Student: What surface does this nanobody cover on its target, an XRE family transcriptional regulator from Actinocatenispora?

Target sequence: MPNWEAVSVAMTDRMAELDLTQADVASKAGVALMTVRELQRNLTPRRRSPRTLAALSEALGWPRSRLEDLSNGDRGEEPTLPGTDVTRELGRLRQELAELSARVDAIEANGERSR

Starting nanobody: EVQLVESGGGLVQPGGSLRLSCAASGYSISGSDVGWYRQAPGKGREFVAAIDWRGSTLYADSVKGRFTISRDNSKNTVYLQMNSLRAEDTAVYYCAATEPGDDFLDYWGQGTQVTVSS

The two are predicted to dock like this:
Amino acid sequence: MPNWEAVSVAMTDRMAELDLTQADVASKAGVALMTVRELQRNLTPRRRSPRTLAALSEALGWPRSRLEDLSNGDRGEEPTLPGTDVTRELGRLRQELAELSARVDAIEANGERSR
Amino acid sequence: EVQLVESGGGLVQPGGSLRLSCAASGYSISGSDVGWYRQAPGKGREFVAAIDWRGSTLYADSVKGRFTISRDNSKNTVYLQMNSLRAEDTAVYYCAATEPGDDFLDYWGQGTQVTVSS
Repeated sequence: MPNWEAVSVAMTDRMAELDLTQADVASKAGVALMTVRELQRNLTPRRRSPRTLAALSEALGWPRSRLEDLSNGDRGEEPTLPGTDVTRELGRLRQELAELSARVDAIEANGERSR
Repeated sequence: EVQLVESGGGLVQPGGSLRLSCAASGYSISGSDVGWYRQAPGKGREFVAAIDWRGSTLYADSVKGRFTISRDNSKNTVYLQMNSLRAEDTAVYYCAATEPGDDFLDYWGQGTQVTVSS
């Protein structure tokens, strides 16, 4: 059974964070407004395709896999926090971890500038 | 070939009414979600009203109480009744629809101009 409550909570919180309405999200994702409303308000949503969930994830500034992972019960790696990151990984993030990953990102993006 | 063709636009005085039609061809609209959108010059396209395949409706706050969306599946057509029109309702109005059972608005009409003179 998909975890639509997790999807609804995440969408609601993210929409508030980004100051986006249901209509804004639907427009950015190219989907029917009722699809966004059913998912965001958890109105007995039917199973949605991975394509639909990916489009909505992107409209909310997330990796395409975010909402699908949530629907499957994954908390997922939290994207490295916005104001920071990316920053970092996780991907691998240990670093923790924060550490090794940031070096890798810097190396891939700009070579060894972070030294 | 799937087509959506809007009609019913025109010039109207403030407080007047217009009825827009969105006629679909090339497929049956009965299983589709359909919406009306509008775009004024220099602005982005904005949501106006939607009706899903079950007949459930949703409206933008700016038009609630003045506009009514409806569908007639036997005529393969969706309507937008616009009452108490205001200058800010001036825009090109588009209908958009999903394929039956799908979430994406892949089909769009060419638009019909609504002008509320002021």

Tutor: A patch of helices and loops, where the target's nonpolar V31, A32, L33 and M34 lie near E38 and several arginines. Numbering is sequential along each chain, not by an antibody scheme. All structures and outcomes here come from computation, not experiment.

Student: Does S56R, in CDR2, reduce affinity for the target?

Tutor: No, predicted affinity increases. Serine only grazes target M34, whereas arginine rests against it and reaches target E38 to form a salt bridge. This becomes the current lead.

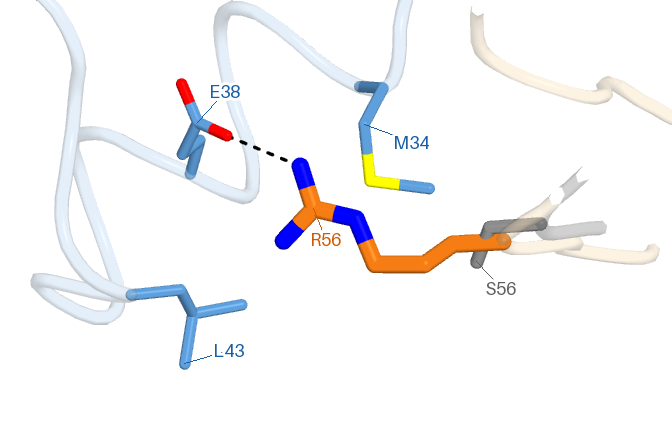
S56R near target M34, E38 and L43, with the old side chain gray, the new one orange and target residues blue. These views use one predicted model apiece and draw its polar contacts as dashes; the discussion ignores those that don't recur across predictions.

Student: Which way does binding move with L58S+F104L?

Tutor: Neither way appreciably, as modelled, so the lead stays. In CDR2, serine trades packing against target M34 and R37 for a hydrogen bond to R37. In CDR3, leucine loses target V31 and A55. New hydrogen bonds to target R94 and Q95 may compensate.

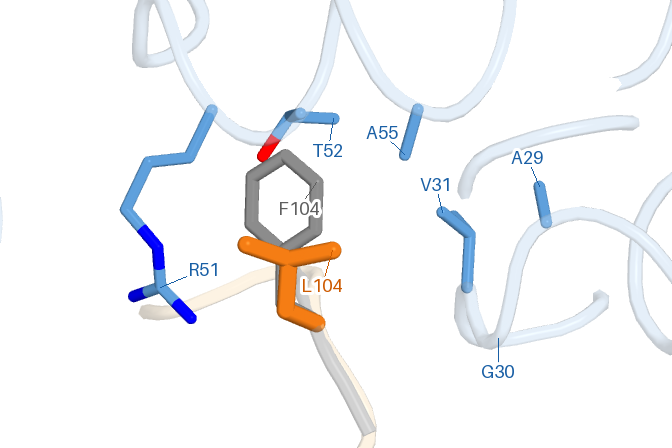
F104L near target V31, R51, T52 and A55.

Student: Is the binder improved by L58E?

Tutor: It appears so in the prediction. Glutamate gives up target M34 but still lies against L33 and R37, and its new salt bridge to R37 probably explains the gain. We carry it forward.

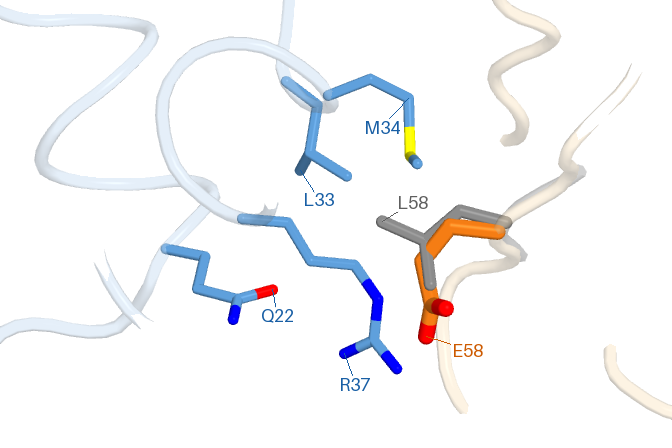
L58E near target L33, M34 and R37.

Student: Does R56H+L105I reduce affinity?

Tutor: Yes, computed affinity falls. Histidine, shorter and mostly neutral, loses the bridge to target E38. Isoleucine in CDR3 keeps leucine's contacts, so suspicion falls on histidine, though this step cannot separate them.

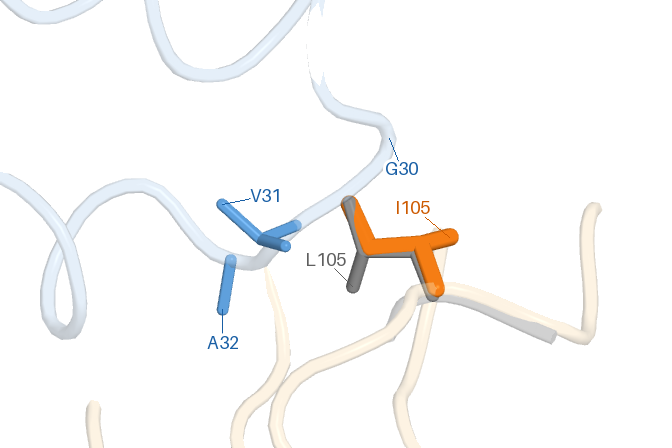
L105I near target G30, V31 and A32.

Student: In which direction does D52L, in CDR2, take binding?

Tutor: Sharply downward, by prediction. Either side chain touches target M34, but binder R56 loses its bridge to target E38, while binder D106 gains one to target R51. Aspartate may help position its CDR2 neighbours.

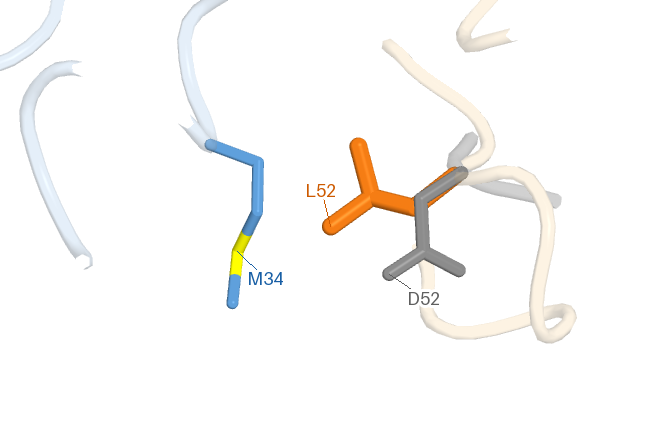
D52L beside target M34.

Student: Is D102R, in CDR3, an improvement?

Tutor: Apparently not; modelled binding is about the same. Aspartate only skims target R46 and R51, and arginine only R46, perhaps too loosely for the charge reversal to matter.

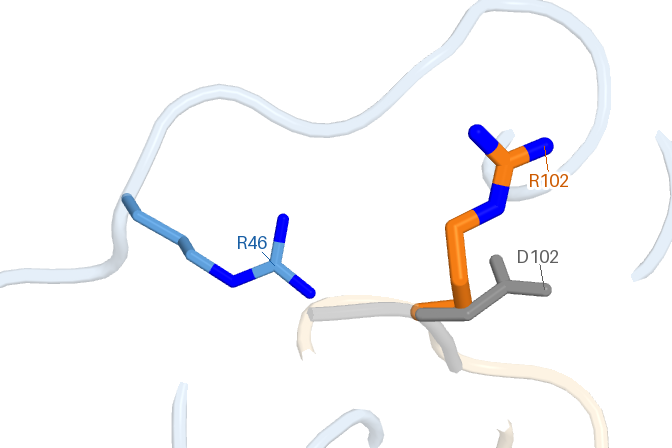
D102R beside target R46.

Student: Does W53D+G101R weaken binding?

Tutor: No, predicted affinity seems steady. Position 53, in CDR2, hardly reaches target R46 either way. Arginine in CDR3 loses glycine's backbone hydrogen bond to R46, with no evident net cost.

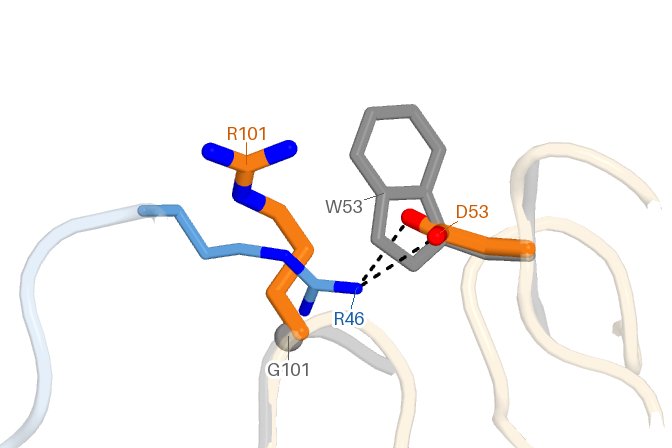
W53D+G101R beside target R46.

Student: And which way does binding go with W53Y+G101W?

Tutor: Upward in the prediction, making this the current lead. Tyrosine nestles against target E38 and R46 and hydrogen-bonds to E38. Tryptophan keeps the backbone bond to R46 and adds packing there. Aromatic rings suit arginine's flat charged group, but neither substitution can take sole credit.

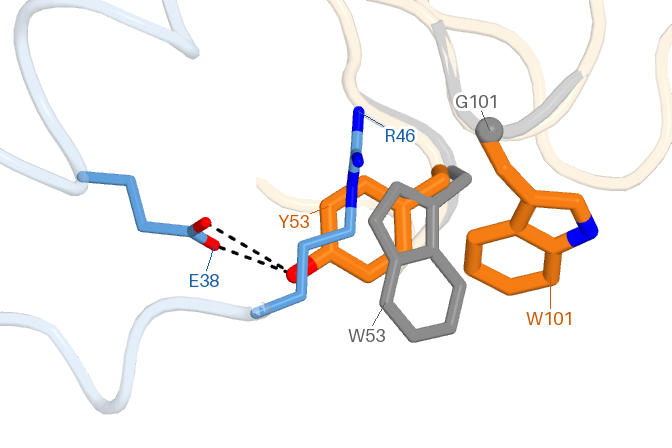
W53Y+G101W near target E38 and R46.

Student: Does D33Y, in CDR1, improve the binder?

Tutor: It appears not; computed binding is far worse. Tyrosine keeps target A32 and adds M34, but the nanobody shifts and its Y53 loses target E38 and R46. The ring may be too bulky here.

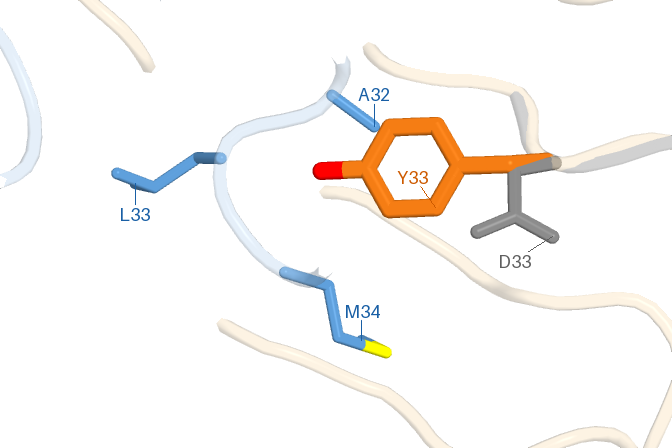
D33Y near target A32, L33 and M34.

Student: Does R56I+W101G lower affinity?

Tutor: Yes, it is expected to. Isoleucine loses arginine's bridge to target E38 and its hydrogen bond to the target's L43 backbone, while glycine scarcely meets target R46. Binder Y53 also leaves E38, although binder R54 gains a bridge there. Either substitution could contribute.

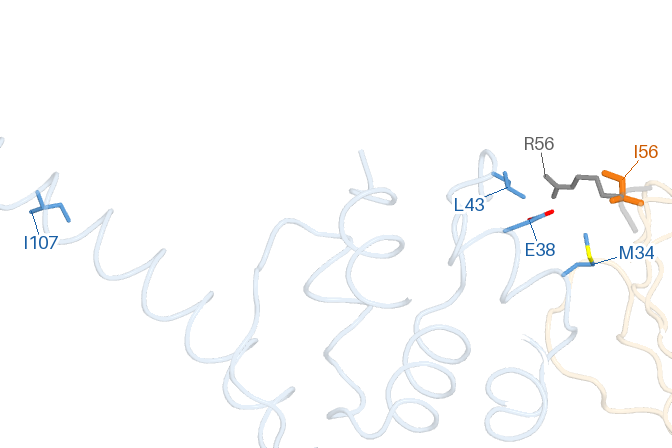
R56I near target M34, E38 and L43.

Student: What direction does binding take with Y53E?

Tutor: Downward, as modelled. Tyrosine's packing and its hydrogen bond to target E38 disappear, as do the backbone bonds from binder W101 and D102 to target R46. An acid seems a poor replacement for the ring in this lead.

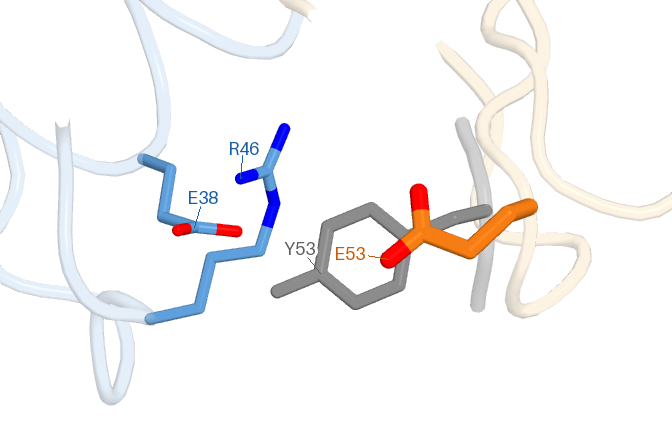
Y53E near target E38 and R46.

Student: Is the binder better with E58D?

Tutor: Seemingly not; predicted binding holds level. Aspartate also touches target L33 and bridges to R37, suggesting that charge matters more than length. The lead keeps glutamate.

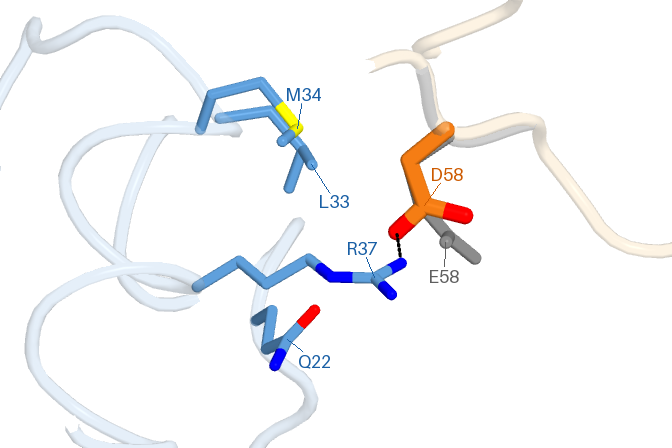
E58D near target L33, M34 and R37.

Student: Does T98W, in CDR3, reduce affinity?

Tutor: Yes, predicted affinity drops greatly. Threonine just brushes target A32, and tryptophan may not fit. The variant cannot be placed reliably, so contacts cannot confirm that.

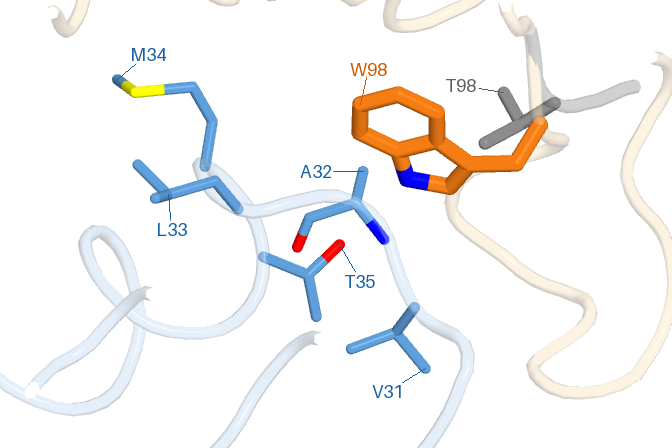
T98W, overlaid on the earlier pose, near target V31 through T35.

Student: Which way does R56H alone move binding?

Tutor: Downward, by computation. Histidine loses the bonds to target E38 and L43, and binder Y53 lets go of E38 too. This isolates arginine's value, probably its reach and charge.

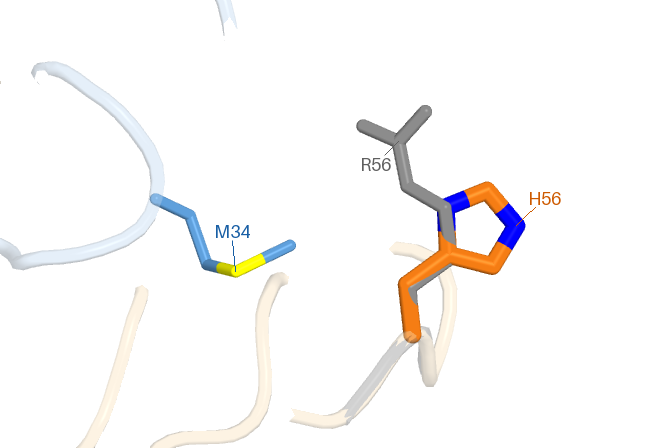
R56H beside target M34.

Student: Does L105I alone improve things?

Tutor: It appears not; modelled binding hardly changes, and leucine stays. Both pack against target V31 and A32 and bond backbone to backbone with G30. That supports blaming histidine in the earlier pair.

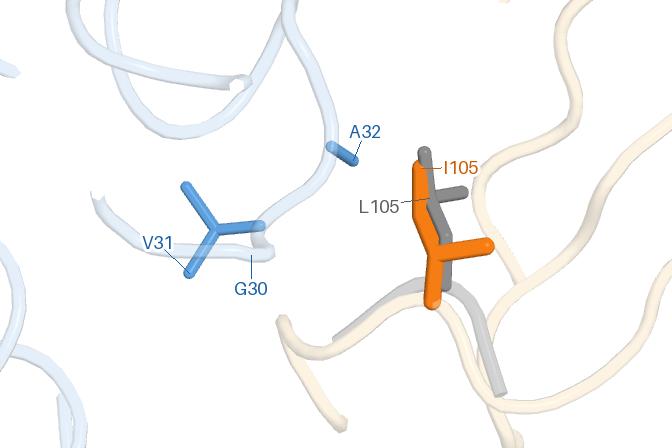
L105I near target G30, V31 and A32.

Student: Does L105K cost affinity?

Tutor: Yes, a great deal in the prediction. Lysine loses that packing and backbone bond. The nanobody shifts, and its D33, F47 and D52 leave target A32, L33 and M34. This nonpolar patch probably accommodates a charge poorly.

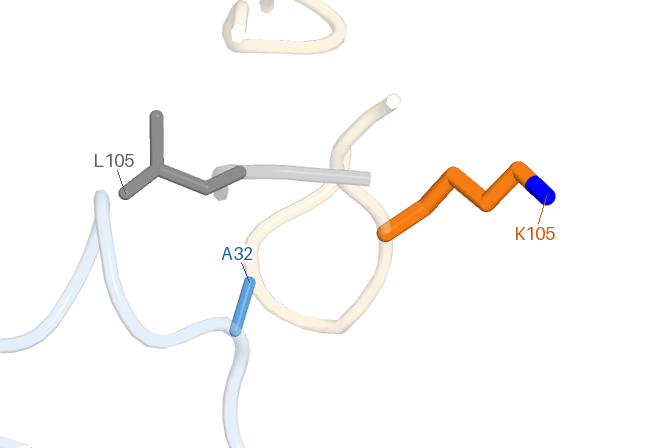
L105K beside target A32.

Student: Where does D52K send binding?

Tutor: Steeply downward, as computed. Lysine replaces a like-charge pairing with a salt bridge to target E38, yet binder Y53 loses its hold on E38 and R46. As with D52L, disturbing a neighbour may be the cost.

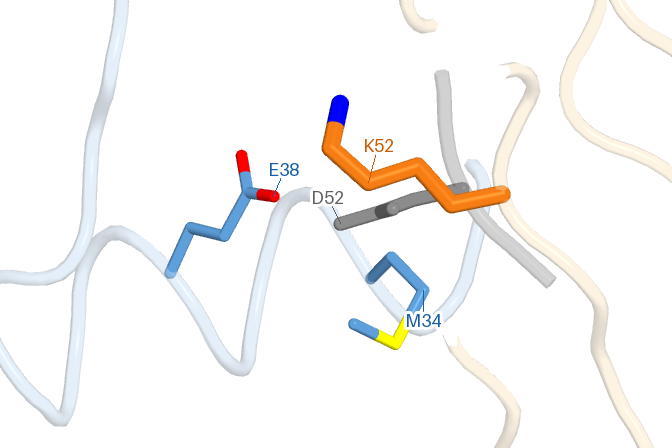
D52K near target M34 and E38.

Student: Which design comes out best overall?

Tutor: The one carrying W53Y+R56's substitution S56R+L58E+G101W, four changes in all. It is predicted to bind far better than the start, with a confidently modelled interface.

Its sequence: EVQLVESGGGLVQPGGSLRLSCAASGYSISGSDVGWYRQAPGKGREFVAAIDYRGRTEYADSVKGRFTISRDNSKNTVYLQMNSLRAEDTAVYYCAATEPWDDFLDYWGQGTQVTVSS

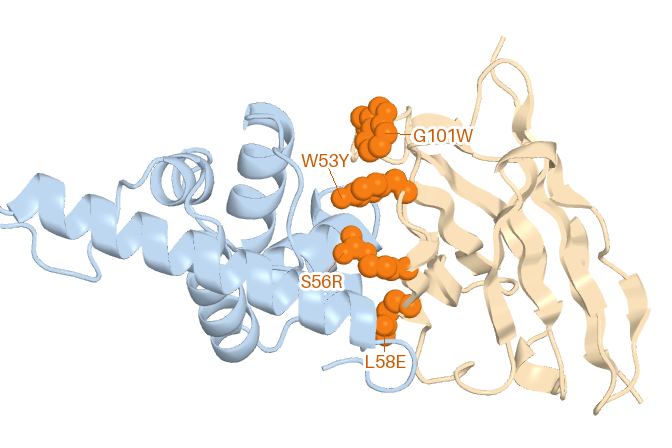
The final complex, with the target pale blue, the binder pale orange and the substituted side chains as orange spheres.

Student: So what does this target want from a binder?

Tutor: The predictions favor complementary charges in CDR2: arginine at 56 for target E38, and either acid at 58 for target R37. They also favor the aromatic pair Y53 and W101 around target R46.

CDR3 supplies contacts present from the start. Binder D103, never varied, bridges to target R46 and R48 and hydrogen-bonds to A32, T35 and T52. Binder F104 covers target V31, R51, T52 and A55, while position 105 suits a nonpolar leucine or isoleucine.

The predictions also favor keeping binder D52, despite the nearby target E38, and avoiding bulky rings at binder positions 33 and 98, glutamate at 53, histidine at 56 and lysine at 105. A new salt bridge seems worthwhile only when the surrounding contacts survive.